Client: The target is the SUKH-3 immunity protein of a Micrococcaceae toxin-antitoxin system.

Target sequence: MSETDLLLELNPTPGTVVKLVKKLVDEPWPRSDQERENLFARLGFISGGRYELENEESPHQMNELDICVGGQVLGSWDTYNRKFLGVTIHLYSTQESGAPAVQNGFNELRIQLTDLFGKPEHPWDNEETPPWIWEANGRTIITHFFNRRDSTVMLSVEGTALAAVAEADATSG

Starting minibinder: LKELFKRVRKAAEKLPPGLTILEMADALLDTFRDDLNALSEADRMKVIAFIGTMAFRVLRTHEYQAALQQ

Modelled complex:
């Protein structure tokens, strides 16, 4: 199967995902629960409940999110200390290690994100599949090829300021 | 399922420093193998997504980054 044929099989297409990332980068970043829900409404997202139990006290929480683009997509919206941290999506999940279609989807996403946001950083040289990072308009964009017994592509758009706070707190605790 | 997420978080918080994302993921996937095999495909994907996210957040901490540069 050619590389082009593999890209045509991806649902959502990498282009669709990149357009969504662009919107998340360009939209005013929400500063309240109401602004977050307004953002989600404008993007066609449907928010759901927490992954973990309501009594879980950890400062980082993942919550369900339907990004309503179809295909093999799993979304979440994340909080840190009850503040909106960002959106994470997992794409093309397949019960196959090193699945070629998933790897090709990751590569295409990385190329298109680089075209749009410039040269990425990948500071974790000791990783087999290091995450790739861009910063734009106060947002941090991250993509990672998760390649264990399952293959998936992680893509996250976070508010850079709160992400830095979360990272600093983890080192102090 | 929610109780499983709690167990995964607790295990992730106890992982030793110096592991790569994939090594952290392997440790968690191995620990929860039977739990994962008992889940629907949809729930399995949610737990794997949670594992990947937890491993990635550990990698980004300043403490972990400082350990890598030694």
């Amino acid at each position: 199967m050619s590389e082009t044929d593999l890209l045509l099989e991806l649902n959502p297409t990498p282009g669709t995902v990149v357009k969504l990332v662009k919107k998340l980068v360009d939209e005013p970043w929400p500063r309240s629960d109401q602004e977050r829900e307004n953002l989600f409404a404008r993007l066609g997202f449907i928010s759901g409940g927490r992954y973990e139990l309501e009594n879980e006290e950890s400062p980082h929480q993942m919550n369900e999110l339907d990004i309503c683009v179809g295909g093999q997509v799993l979304g979440s919206w994340d909080t840190y200390n009850r503040k909106f941290l960002g959106v994470t999506i997992h794409l093309y999940s397949t019960q196959e290690s090193g699945a070629p279609a998933v790897q090709n989807g990751f590569n295409e996403l990385r190329i298109q994100l680089t075209d749009l946001f410039g040269k990425p950083e990948h500071p974790w040289d000791n990783e087999e599949t290091p995450p790739w990072i861009w910063e734009a308009n106060g947002r941090t964009i991250i993509t990672h090829f998760f390649n264990r017994r399952d293959s998936t592509v992680m893509l996250s758009v976070e508010g850079t300021a709160l992400a830095a706070v979360a990272e600093a707190d983890a080192t102090s605790g | 399922l929610k109780e499983l997420f709690k167990r995964v978080r607790k295990a992730a918080e106890k992982l030793p420093p110096g592991l790569t994302i994939l090594e952290m993921a392997d440790a968690l996937l191995d620990t929860f193998r039977d739990d994962l095999n008992a889940l629907s495909e949809a729930d399995r994907m949610k737990v794997i997504a949670f594992i990947g996210t937890m491993a990635f957040r550990v990698l980004r901490t300043h403490e972990y980054q400082a350990a890598l540069q030694q």

Consultant: All structures and binding outcomes here are computed predictions, not measurements.

Client: Imagine a candidate that differs from our baseline, the starting binder, only by R9Q. How does its affinity compare?

Consultant: Predicted affinity is lower. Arg9, in the binder's first helix, forms a salt bridge with target Glu52 and hydrogen bonds to target Ser58 and the His60 backbone. Shorter, neutral glutamine only grazes this area, which probably explains the loss. Arg9 stays.

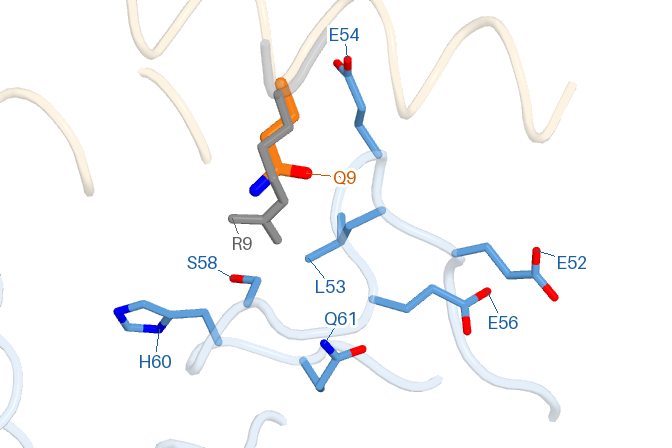
R9Q near target Glu52, Ser58 and His60, with the old side chain gray, the new one orange and target residues blue. Throughout, dashed lines are the polar contacts of just the one model drawn; the text follows the consensus of the predictions, so the two can differ.

Client: Can you tell me whether M45N+K46D+R57S damages the interface?

Consultant: Yes, predicted binding suffers badly, and the candidate is dropped. It has no reliable pose, so only the old contacts offer clues. In the binder's third helix, Met45 touches target Ser93, Lys46 pairs with target Glu64, and Arg57 with target Asp78 and Glu158. Removing these positive charges and adding a negative one plausibly suits that acidic surface poorly.

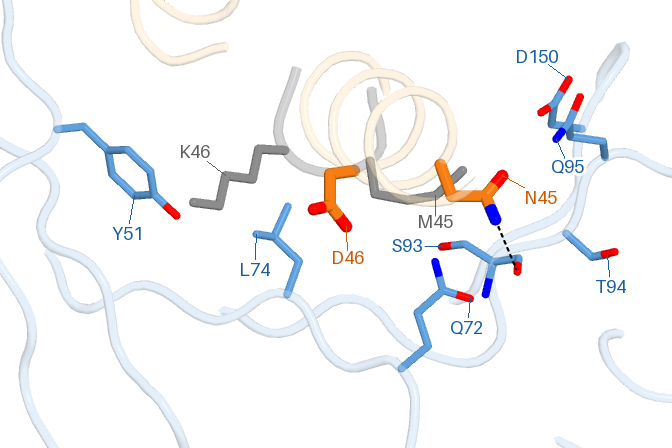
M45N+K46D, with target Tyr51, Leu74 and Ser93.

Client: Does R9P+I48M+R60K bring stronger binding than the baseline?

Consultant: No, modelled binding weakens greatly, with no dependable placement, so the baseline stands. Proline removes binder Arg9's charge and may distort the first helix. But the binder's Ile48, against target Phe146, and Arg60, paired with target Glu158 and Glu167, also change, so the blame cannot be assigned.

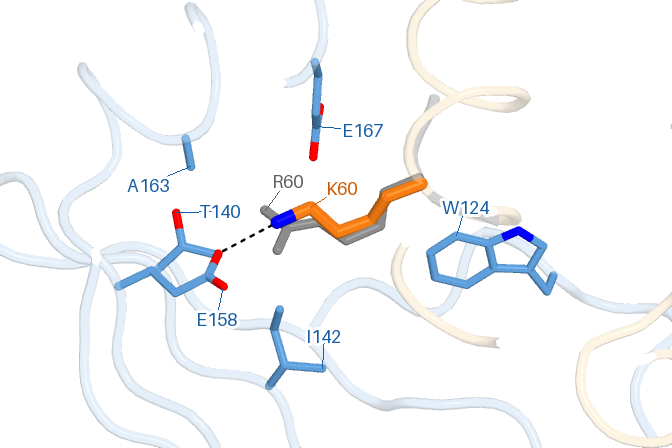
R60K, with target Trp124, Glu158 and Glu167.

Client: Evaluate the effect of E3H+R9N+F56L on affinity.

Consultant: Computed affinity decreases, and none is kept. Binder positions 3 and 9 lose steady contact with the target. Binder Phe56 fills a hydrophobic patch of target Trp124, Pro131, Ile142 and Met154, whereas the smaller leucine reaches only Pro131 and Met154. Any of these losses could contribute.

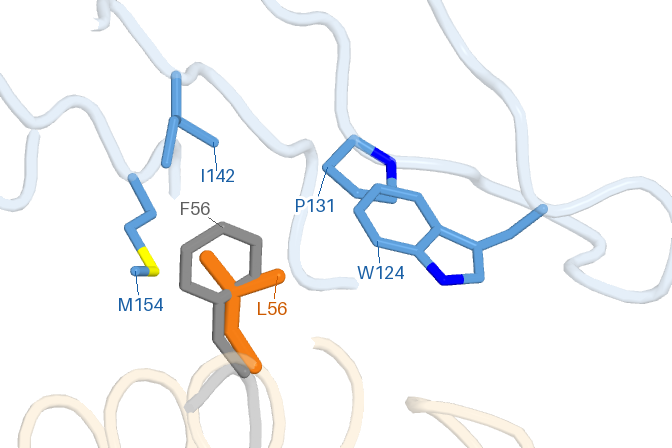
F56L among target Trp124, Pro131, Ile142 and Met154.

Client: For K6Y+K46I+Q65K, which way does binding move?

Consultant: Upward: predicted binding improves, making this the baseline. Binder Tyr6 and Lys65 rest against target Glu56 and Thr171 respectively, where their predecessors hardly reach the target. Binder Ile46 gives up the salt bridge to target Glu64 but keeps Leu74 and adds Tyr51. The extra packing may outweigh the lost charge pair, though no mutation can be credited alone.

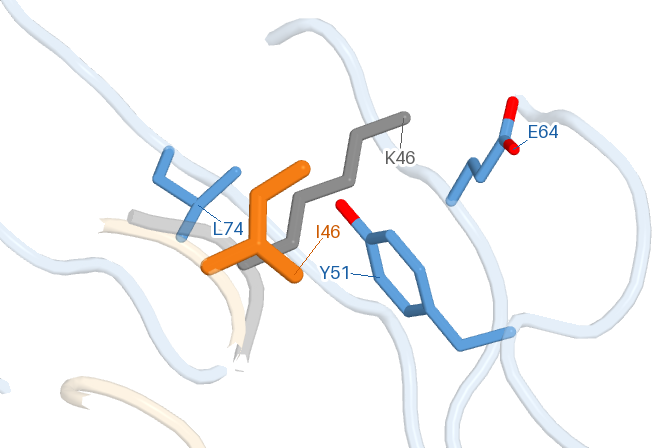
K46I beside target Tyr51, Glu64 and Leu74.

Client: Picture the baseline with just R9T+D26Q. How does affinity compare?

Consultant: It is predicted to be far lower, so both are discarded. Binder Arg9 now pairs with target Glu52 and Glu56, and threonine reaches neither. Binder Gln26 holds target Arg148 by a hydrogen bond in place of aspartate's salt bridge. Losing charge pairing at both sites is the likely cause.

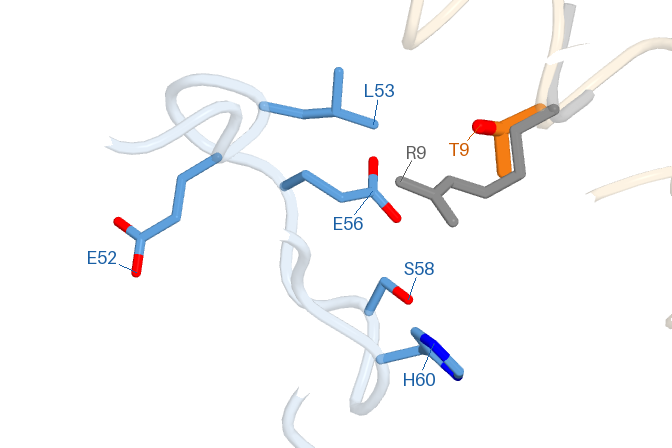
R9T near target Glu52, Leu53 and Glu56.

Client: Would N37K+T61R harm the interface?

Consultant: No, binding is expected to hold, and the baseline stays. Binder position 37 has no lasting target contact either way, and Arg61 touches target Ala170 just as threonine does.

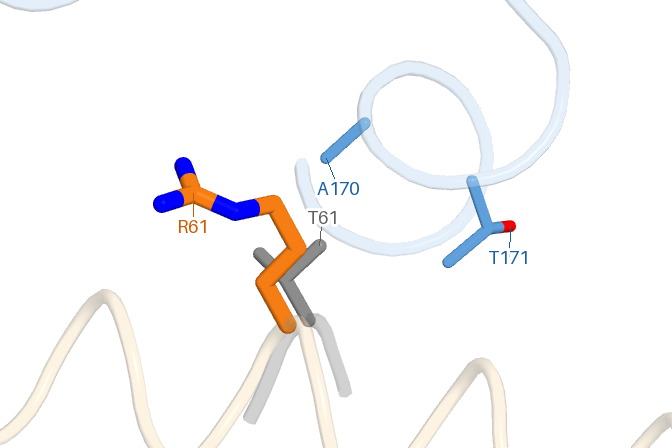
T61R beside target Ala170 and Thr171.

Client: Does E23D+I46R strengthen binding?

Consultant: Yes, stronger binding is predicted, and both carry forward. Binder Arg46 leaves target Tyr51 but restores the salt bridge to Glu64 while still lying against Leu74. Arginine may suit this spot by combining a long stalk with a charged tip. Binder Asp23 has no steady contact in this candidate, but its contribution cannot be separated.

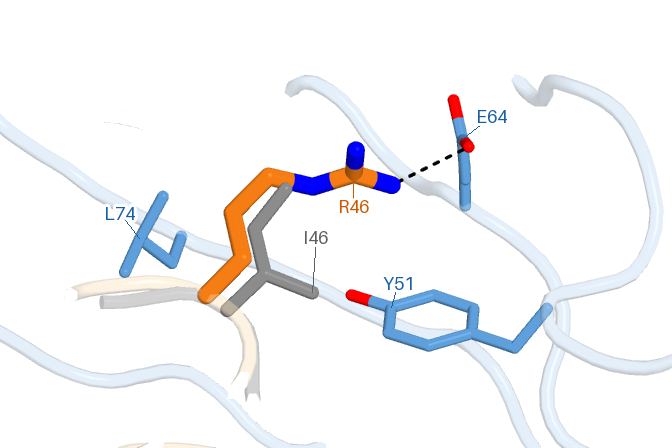
I46R with target Tyr51, Glu64 and Leu74.

Client: Assess what F50W does to affinity.

Consultant: It has no discernible effect on computed affinity. Both rings at binder position 50 meet target Tyr51 and Met62. Tryptophan also reaches target Glu52 without evident benefit, so phenylalanine remains.

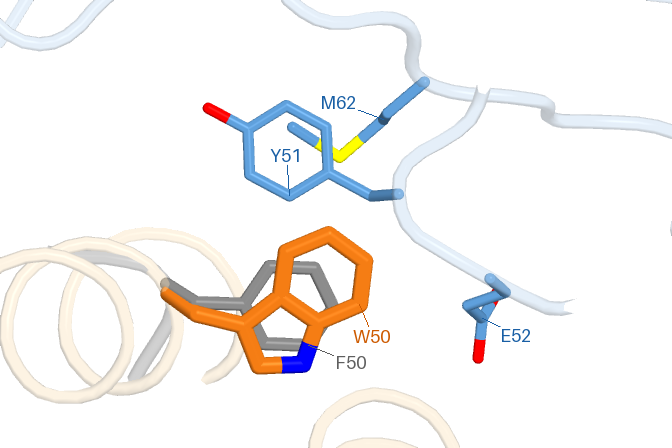
F50W with target Tyr51, Glu52 and Met62.

Client: For E3L+R60K+Y64L, indicate the direction of any change.

Consultant: Downward: modelled binding deteriorates, and the set is dropped. Binder Lys60 keeps the salt bridge to target Glu167 but loses Glu158, perhaps because lysine lacks arginine's broad, forked tip. Binder Leu3 also only brushes target Leu53, and binder Leu64 loses target Ala168, so the cost may be shared.

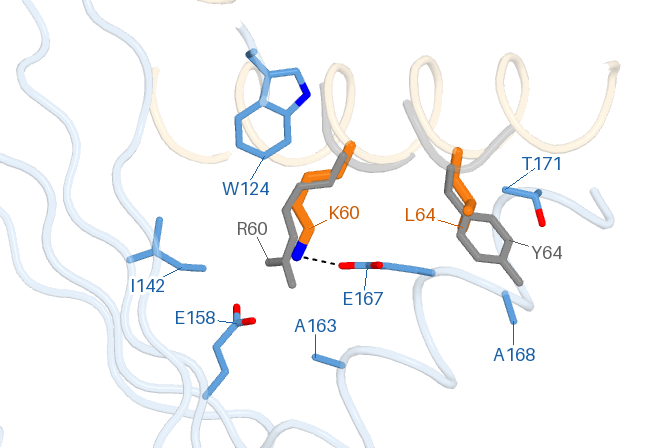
R60K+Y64L near target Glu158, Glu167 and Ala168.

Client: Suppose the only difference is L59H. How does affinity compare?

Consultant: Predicted affinity is higher, and His59 joins the baseline. Like leucine, this third-helix histidine leans on target Trp124, but it also hydrogen bonds to target Glu127. Adding a polar bond while preserving the packing probably explains the gain, although the binder's first helix picks up contacts too.

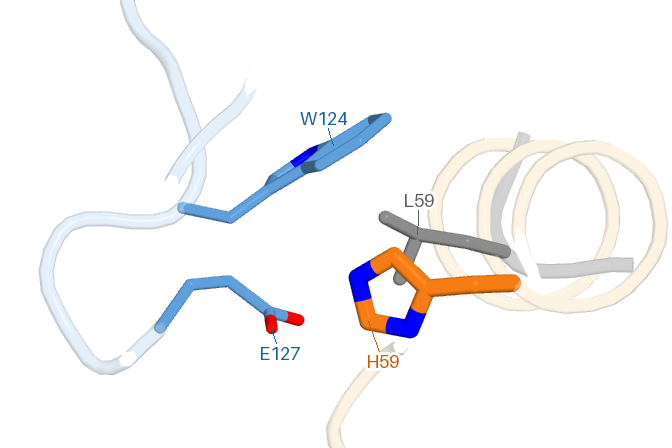
L59H beside target Trp124 and Glu127.

Client: Can you say whether R33I damages the interface?

Consultant: It does not; predicted binding holds. Binder Arg33 sits near the like charge of target Arg149, while isoleucine makes no stable contact. Removing that apparent repulsion brings no clear gain, so Arg33 stays.

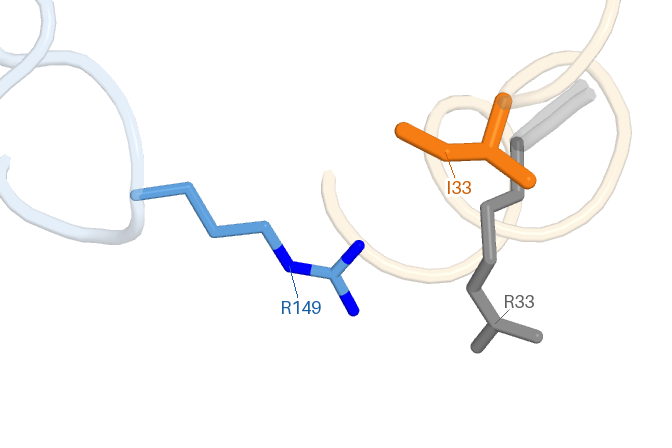
R33I with target Arg149.

Client: Does F5W give stronger binding?

Consultant: No, computed binding matches the baseline, which is retained. Binder Trp5 keeps target Tyr51 and trades Glu52 for Glu64. Nearby, the binder's Tyr6 and Arg9 gain contacts while its Lys2 loses some, so the changes may cancel.

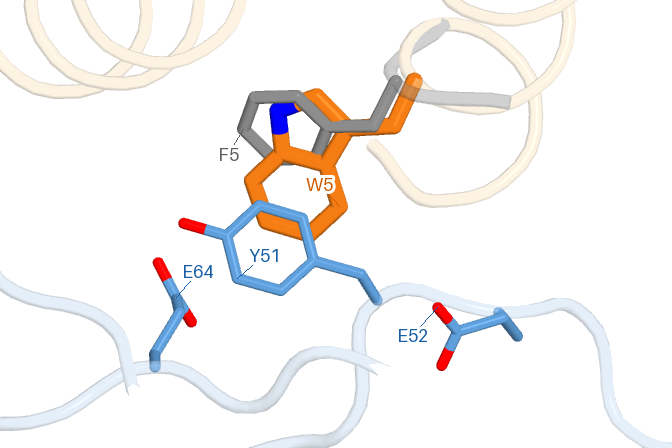
F5W near target Tyr51, Glu52 and Glu64.

Client: Evaluate the effect of L29Q.

Consultant: Predicted affinity increases, and this becomes the baseline. In the binder's second helix, Leu29 touches target Arg148, whereas Gln29 lies against target Arg149. A polar side chain may suit this charged loop better. The benefit could also be indirect, since binder Ile21, Leu22 and Asp26 gain contacts with target Phe146, His144 and Arg149 respectively.

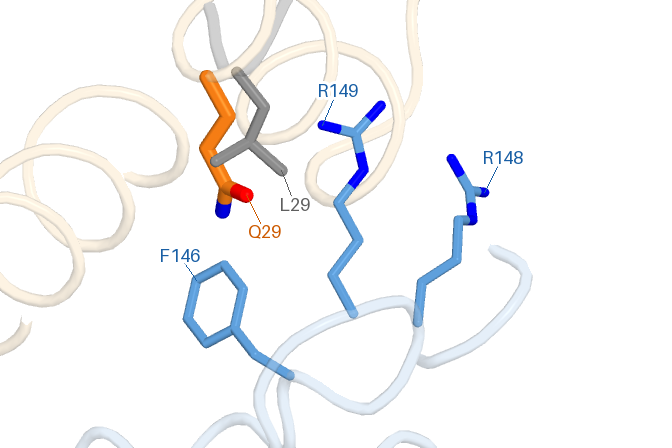
L29Q with target Phe146, Arg148 and Arg149.

Client: In which direction does L22D shift binding?

Consultant: In neither, by prediction, so binder Leu22 stays. Aspartate exchanges packing against target His144 and Phe146 for hydrogen bonds to Thr129 and His144, while approaching the target's negative Glu127. Gains and costs appear to balance.

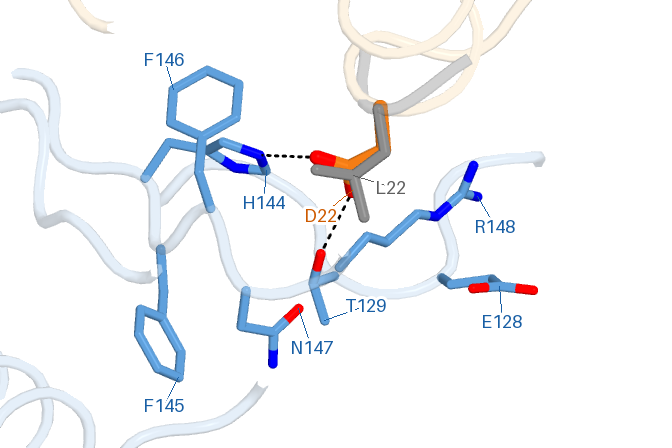
L22D near target Thr129, His144, Phe146 and Arg148.

Client: Imagine the baseline with Y6R+K65Q. How does its affinity compare?

Consultant: Expected affinity is comparable, and neither is adopted. Binder Tyr6 now only skims the target, whereas Arg6 pairs with target Glu56. However, binder Arg9 loses its bond to the target's His60 backbone, possibly offsetting that. Binder position 65 touches target Thr171 either way.

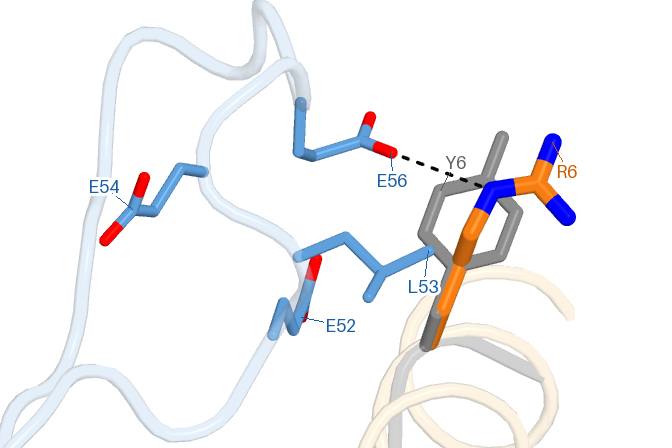
Y6R near target Glu52, Leu53 and Glu56.

Client: Which candidate ranks best overall?

Consultant: The one carrying K6Y+E23D+L29Q+K46R+L59H+Q65K relative to the start. It is predicted to bind far better, with a confidently modelled interface.

Its sequence: LKELFYRVRKAAEKLPPGLTILDMADALQDTFRDDLNALSEADRMRVIAFIGTMAFRVHRTHEYKAALQQ

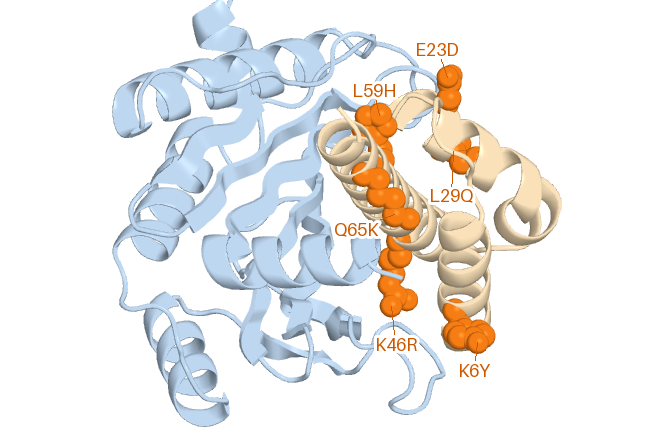
The whole final complex, with the target pale blue, the binder pale orange and side chains that differ from the start as orange spheres.

Client: What does this target want from a binder?

Consultant: The predictions favor long, positive side chains facing its acidic residues: binder Arg9 at target Glu52, Arg46 at Glu64, Arg57 at Asp78, and Arg60 at Glu158 and Glu167. The case is clearest for Arg9, the only one mutated alone, while position 46 also accommodates isoleucine. Opposite the target's Arg148 and Arg149, they favor acidic or polar binder residues: Asp23, Asp26, Gln29 and Asp30.

They also favor hydrophobic packing, with binder Phe5 and Phe50 around target Tyr51, and binder Ile21 and Phe56 over target Trp124 and Pro131. At that patch's edge, binder His59 both packs and hydrogen bonds.

They argue against shortening binder Arg9 and, less certainly because those mutations come in groups, against shrinking Phe56, making position 46 acidic, or replacing Asp26, Arg57 or Arg60. Larger rings at binder positions 5 and 50 bring no predicted advantage.